The target was a type II toxin-antitoxin system HicB family antitoxin from Psychrilyobacter.

Target sequence: MKNIYIYPAIFSYANDNDDNDDILVEFPNLDGVFTFGTRPKEAYYKAKNCLESYLYRMEERGKIIPEPPKKNDIKLKENQVIEMIKVNMNLVRDEIHNKAV

Starting nanobody, numbered sequentially: QVQLVESGGGLVRTGGSLRLSCAASGSTFTNAAIKWYRQAPGLQREWIATIALYSPIEYASSVEGRFTGSRENEETVYLYLNNLEPEDTAVYYCEVIFGSSWLRYWGQGTQVTVSS

Backbone model:
């Protein structure tokens, strides 16, 4: 069972023509794994939680978890940056296990 | 082209409950997020809730504890409105967001009216 996962997350900031101030955070190769924050620190934390929830669900269901894309293969648009998100699944599993008791 | 239809609005007394639904036509919600908003006459549109696949449902503080979001299937999302107050009177809208494209679609809205 893999314990440490590290995935690139793309943070997309609003441009001049967008009246939405949300920061979109999405994970390449992970379908439906995205979230929104209003500030960079909040967006990072929410992205980490989003990835944790995805990984737990995949493990629980015995699904194959896609490999992270190579950072160099990710093409960024203007107003986008990459952050590497690290998840320790031992901590995630322990937290959920304690709630089930 | 995606079309959204909100439904389930109506007239209800203070303390009552309603279930709003948001359904897509021509597509599904498989990899999308749904946001709920409301707009009362003369006020700015207010965000109420965000429903996404891999995150806890988020609520505005004005409705937390009273409203509950749910994703029933790939085609329909619900918003349960409990302990309604006259201040909850508004047109309620859903918005679907597809993450990889930032495409955003809005419904026409459904009216909720809460009487004293």

Every structure and binding outcome here was computed, and none was measured.

The first design carried T50->S/Y54->R/R104->Q. In the starting parent, CDR2 residue Y54 lay against target G32, V33, S53, Y54 and R57, while T50 and R104 grazed target F36 and N20, respectively. The variant was predicted to perform far worse than the parent. No reliable complex emerged, perhaps because arginine replaced a well-packed ring with a positive charge beside target R57.

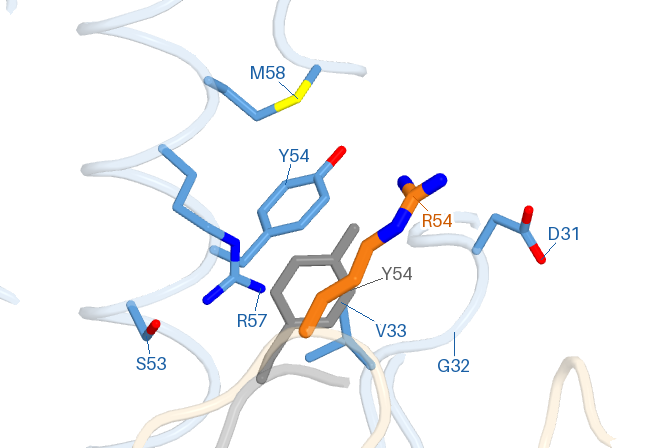
Y54->R near target G32, V33 and R57, with the old side chain gray, the new orange and target residues blue. Dashes in these pictures mark polar contacts in a single prediction; the discussion ignores those that don't recur across predictions.

A33->G/E58->D/G99->K altered an alanine resting on target F34 and F36, a glutamate paired with target K46, and a glycine skimming target L24, E26 and F34. The binder bearing these substitutions underperformed the parent in the predictions. Its placement was uncertain, but the shorter aspartate may have reached K46 less easily.

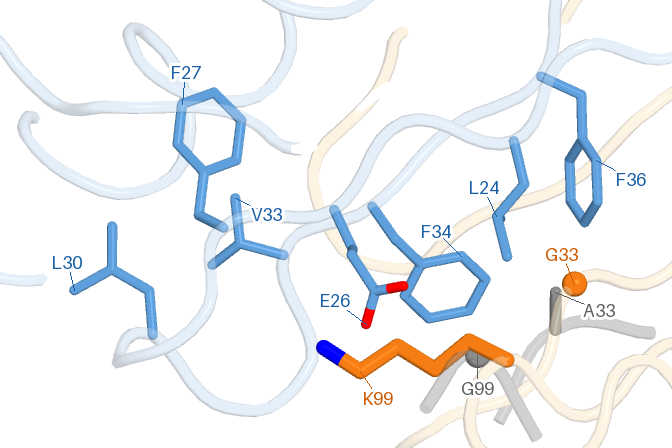
G99->K and A33->G beside target L24, E26, F34 and F36.

A32->F/Y54->R/G99->Q changed the same tyrosine and two small residues bordering target F34. The modelled result was likely a far poorer binder than the parent. It had no dependable pose, and either lost tyrosine packing or crowding near F34 could have been responsible.

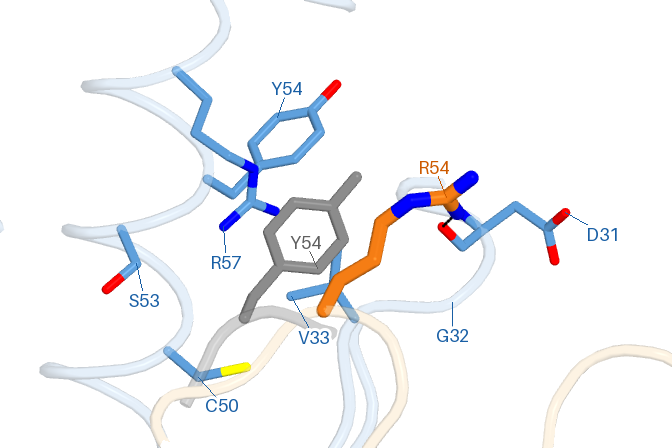
Y54->R among target V33, C50, S53 and R57.

In I97->T/G99->A/L103->V, all within CDR3, the isoleucine had leaned on target F36, the glycine had made glancing contacts, and the leucine nothing steady. For predicted binding, the combination was strongly detrimental. No clear pose resulted; the smaller, polar threonine plausibly suited F36 less well.

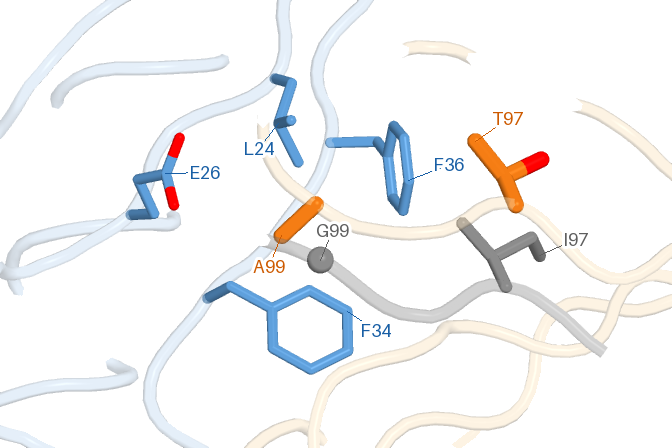
G99->A and I97->T near target L24, F34 and F36.

T28->N/A32->S/S55->N replaced a threonine without steady contacts, an alanine brushing target F34, and a serine just reaching target F34, T35 and C50. These substitutions made for a better predicted binder, which became the parent. N55 hydrogen-bonded to target T35, N49 and the K46 backbone, and both it and binder Y54 settled against target C50. Since positions 28 and 32 gained no contacts, the longer amide at 55 was the likeliest contributor.

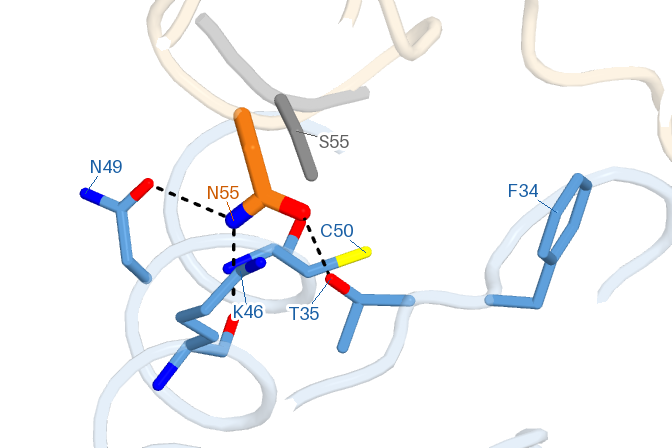
S55->N with target T35, K46, N49 and C50.

Y54->R/N55->K/I97->T replaced that hydrogen-bonding amide, the broadly packed tyrosine and the isoleucine on target F36. When these entered the parent, computed binding weakened greatly. The complex was unresolved, possibly because two new positive charges faced target K46 and R57.

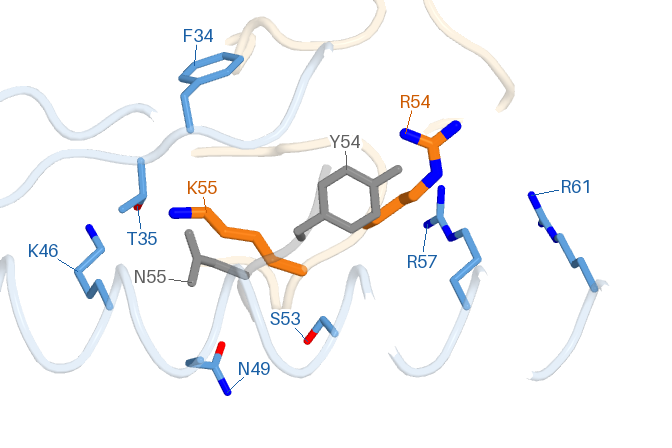
Y54->R and N55->K, laid onto the parent's pose, near target T35, K46 and R57.

Before L53->V/P56->R/R104->N, the leucine met target G32, the proline grazed target N49, and the arginine touched target N20 and formed a salt bridge with target D22. The variant performed far worse than the parent in modelling and found no convincing position. Losing the bridge or the proline's restraint on CDR2 may have mattered.

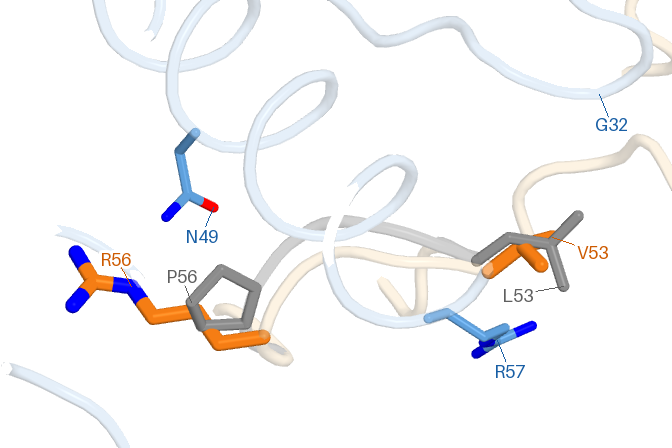
L53->V and P56->R, laid onto the parent's pose, near target G32, N49 and R57.

A33->G/G99->E/R104->G removed the methyl group on target F34 and F36, enlarged the glycine beside F34, and dropped the arginine paired with target D22. This binder was predicted to underperform the parent by a wide margin. No trustworthy pose formed; added negative charge was probably unwelcome near target D22 and E26.

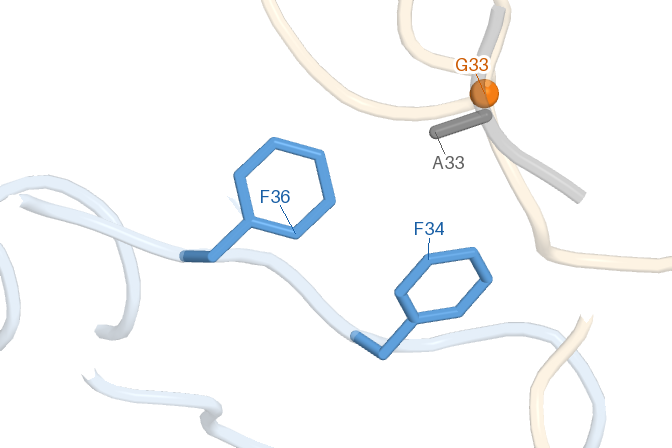
A33->G, laid onto the parent's pose, beside target F34 and F36.

N55->S/I97->T reverted the hydrogen-bonding asparagine and changed the isoleucine on target F36. The prediction was a much poorer binder than the parent. T97 still met F36, but S55 lost the hydrogen bonds, binder Y54 left target C50, and the bridge to target D22 disappeared. Serine seemed too short, although its effect was not isolated.

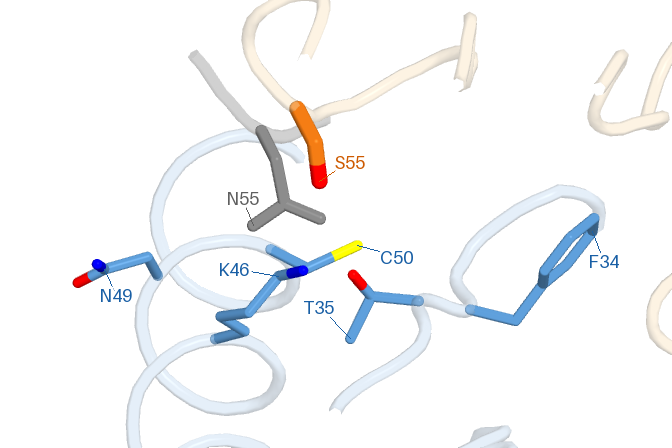
N55->S with target T35, K46, N49 and C50.

Y54->D/N55->F/I97->L exchanged the tyrosine on the target's C50–R57 helix, the amide bonded to target T35, and the isoleucine on target F36. The set was severely detrimental to modelled binding. No pose was credible, presumably because aspartate could not supply the ring's packing, nor phenylalanine the amide's hydrogen bonds.

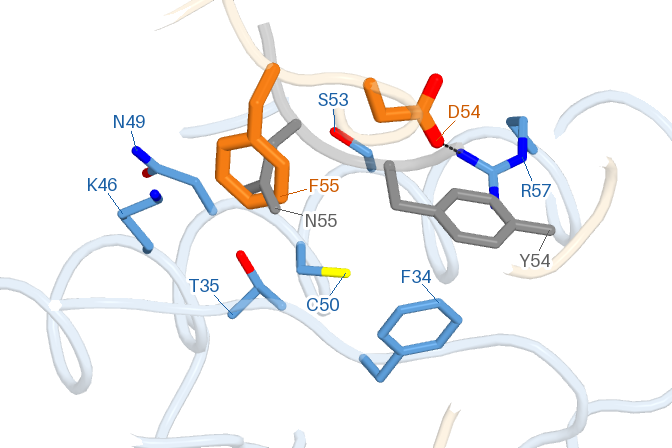
Y54->D and N55->F near target T35, C50, S53 and R57.

Y54->H/R104->Y altered the same tyrosine and the arginine bridging to target D22. The pair made for a far worse predicted binder, with no settled placement. Histidine may have been too small and polar, though losing the arginine could also have contributed.

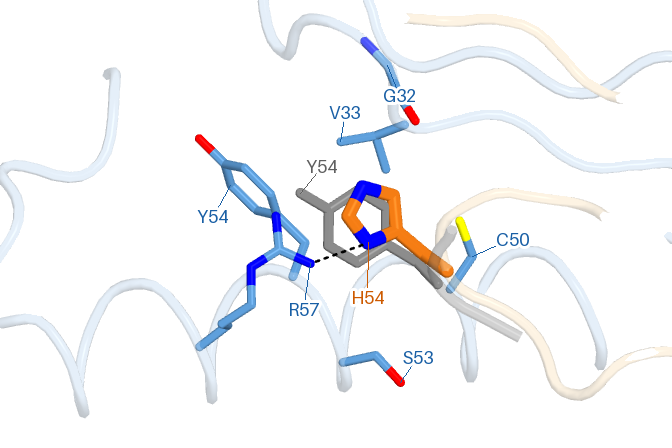
Y54->H among target V33, C50, Y54 and R57.

N31->E/N55->F/G99->S replaced an asparagine bonded to the target's G32 backbone, another bonded to target T35 and N49, and the glycine near target F34. With these in the parent, expected binding fell sharply. The pose was indeterminate, consistent with the loss of two polar anchors.

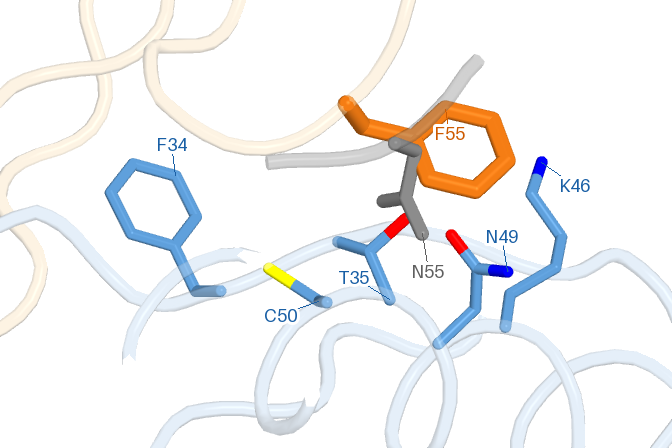
N55->F beside target T35, K46, N49 and C50.

A52->I/G99->I/S100->K enlarged three small residues, of which only G99 touched the target, lightly at F34. The variant was predicted to perform better than the parent and replaced it. Both isoleucines covered target F34 and F36, I99 also reached target L24, and K100 formed a salt bridge with target E26. The pose shifted: binder T30 and N31 engaged target D31, and N55 bonded to the target's F34 backbone, while binder A33 lost its packing and K35 its bridge to target D22. The added nonpolar burial and new polar contacts apparently outweighed those losses.

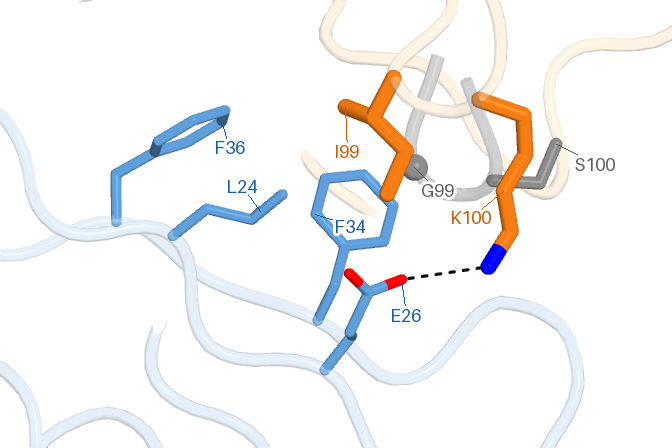
G99->I and S100->K with target L24, E26, F34 and F36.

I52->G/I97->L stripped one side chain from target F34 and F36 and reshaped another that now lacked steady contact. The resulting binder underperformed the parent computationally. G52 lost contact, while L97 reached F36 and binder A33 returned to F34, which seemingly compensated only in part.

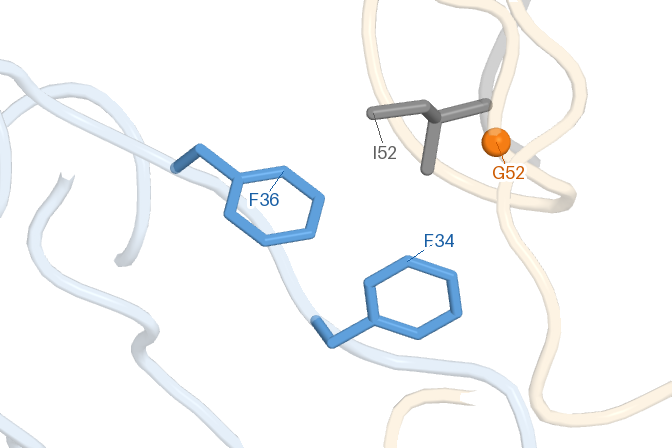
I52->G beside target F34 and F36.

N31->G/L53->I/N55->R changed the asparagine bonded to target D31 and G32, a leucine skimming target G32, F34 and R57, and the asparagine bonded to target F34 and T35. Modelling indicated a far poorer binder than the parent. It could not be placed reliably, suggesting again that one or both amides mattered.

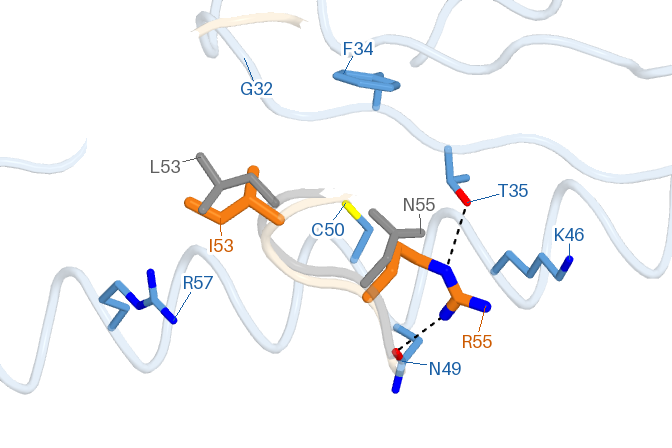
N55->R and L53->I near target G32, F34, T35 and R57.

In A33->M/S101->T, the alanine had only brushed target F34 and F36, and the serine had no steady partner. The pair was beneficial for predicted binding and was carried forward. M33 rested on F36, binder I99 gained target E26, and W102 gained target N17, while T101 stayed unengaged. Methionine's flexible, nonpolar chain probably filled space left by the earlier shift.

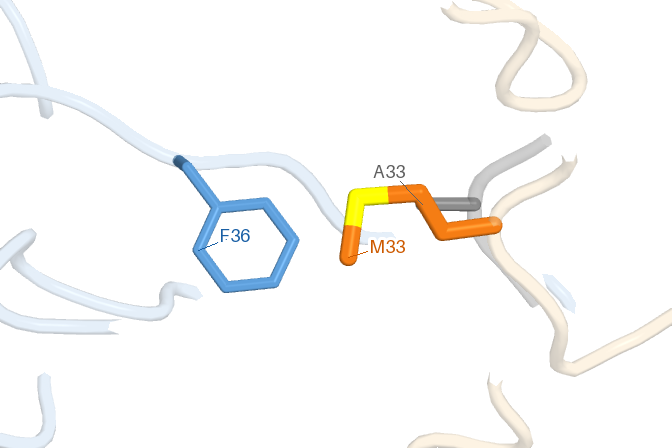
A33->M beside target F36.

T30->R/Y54->A/R104->K replaced a threonine on target D31, the tyrosine spanning target G32, V33 and the helix, and an arginine now grazing target D19. This made for a much worse computed binder. R30 formed a salt bridge with D31, but A54 scarcely reached its patch, K104 had no steady contact, and binder W102 left target N17. The new bridge apparently could not offset the missing ring.

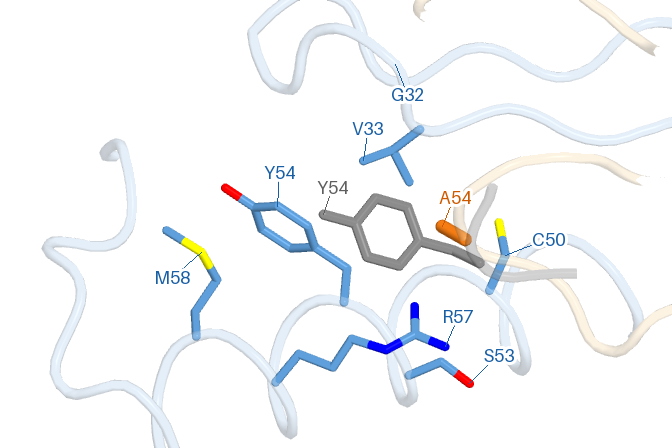
Y54->A among target G32, C50, S53 and R57.

S32->D/Y54->L/W102->Y changed a serine bordering target F34, the same tyrosine, and a tryptophan on target N17 and F36. When these were introduced, predicted binding was greatly weakened. L54 kept target S53, Y54 and R57 but lost G32, V33 and C50. Y102 met target L24 and hydrogen-bonded to target E26 and Q80, while binder K100 lost its salt bridge. Incomplete packing and competition for E26 were both plausible causes.

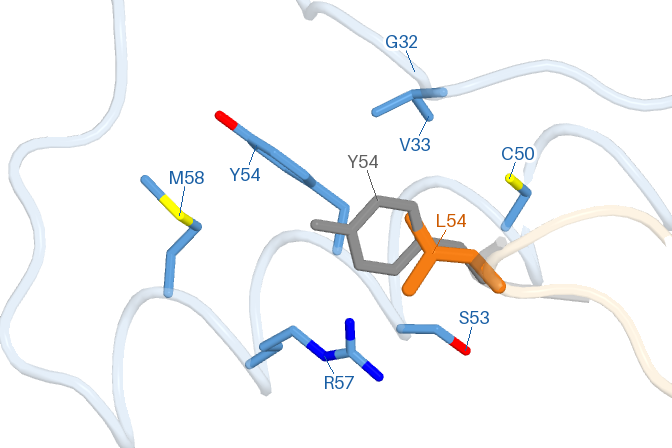
Y54->L among target G32, V33, C50, Y54 and R57.

The best design combined T28->N/A32->S/S55->N, A52->I/G99->I/S100->K and A33->M/S101->T. It had a confidently modelled interface and was predicted to bind far better than the starting nanobody.

Final sequence: QVQLVESGGGLVRTGGSLRLSCAASGSNFTNSMIKWYRQAPGLQREWIATIILYNPIEYASSVEGRFTGSRENEETVYLYLNNLEPEDTAVYYCEVIFIKTWLRYWGQGTQVTVSS

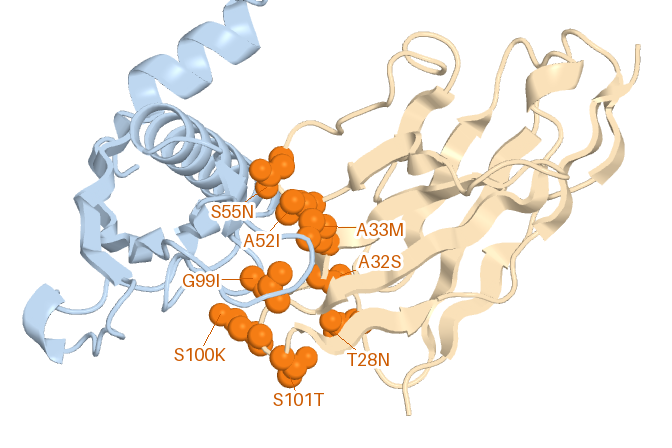
The final complex, with the target pale blue, the binder pale orange and substituted side chains as orange spheres.

The predictions favored substantial nonpolar side chains over the target's F34 and F36, supplied by binder M33, I52, I99 and W102. They also favored tyrosine at binder position 54, spanning the target's G32–V33 loop and neighboring helix, and asparagine at 55, bonding to the strand at F34 and T35. Around this core, binder T30 and N31 met target D31, while binder E58 and K100 paired with target K46 and E26, respectively.

The changes to avoid were replacing binder Y54 or N55 and cutting position 33 or 52 back to glycine, since every design that did so was predicted to bind worse. At position 99, charged and polar replacements appeared only in poorer designs. Because substitutions always came in groups, these preferences remained inferences about individual positions.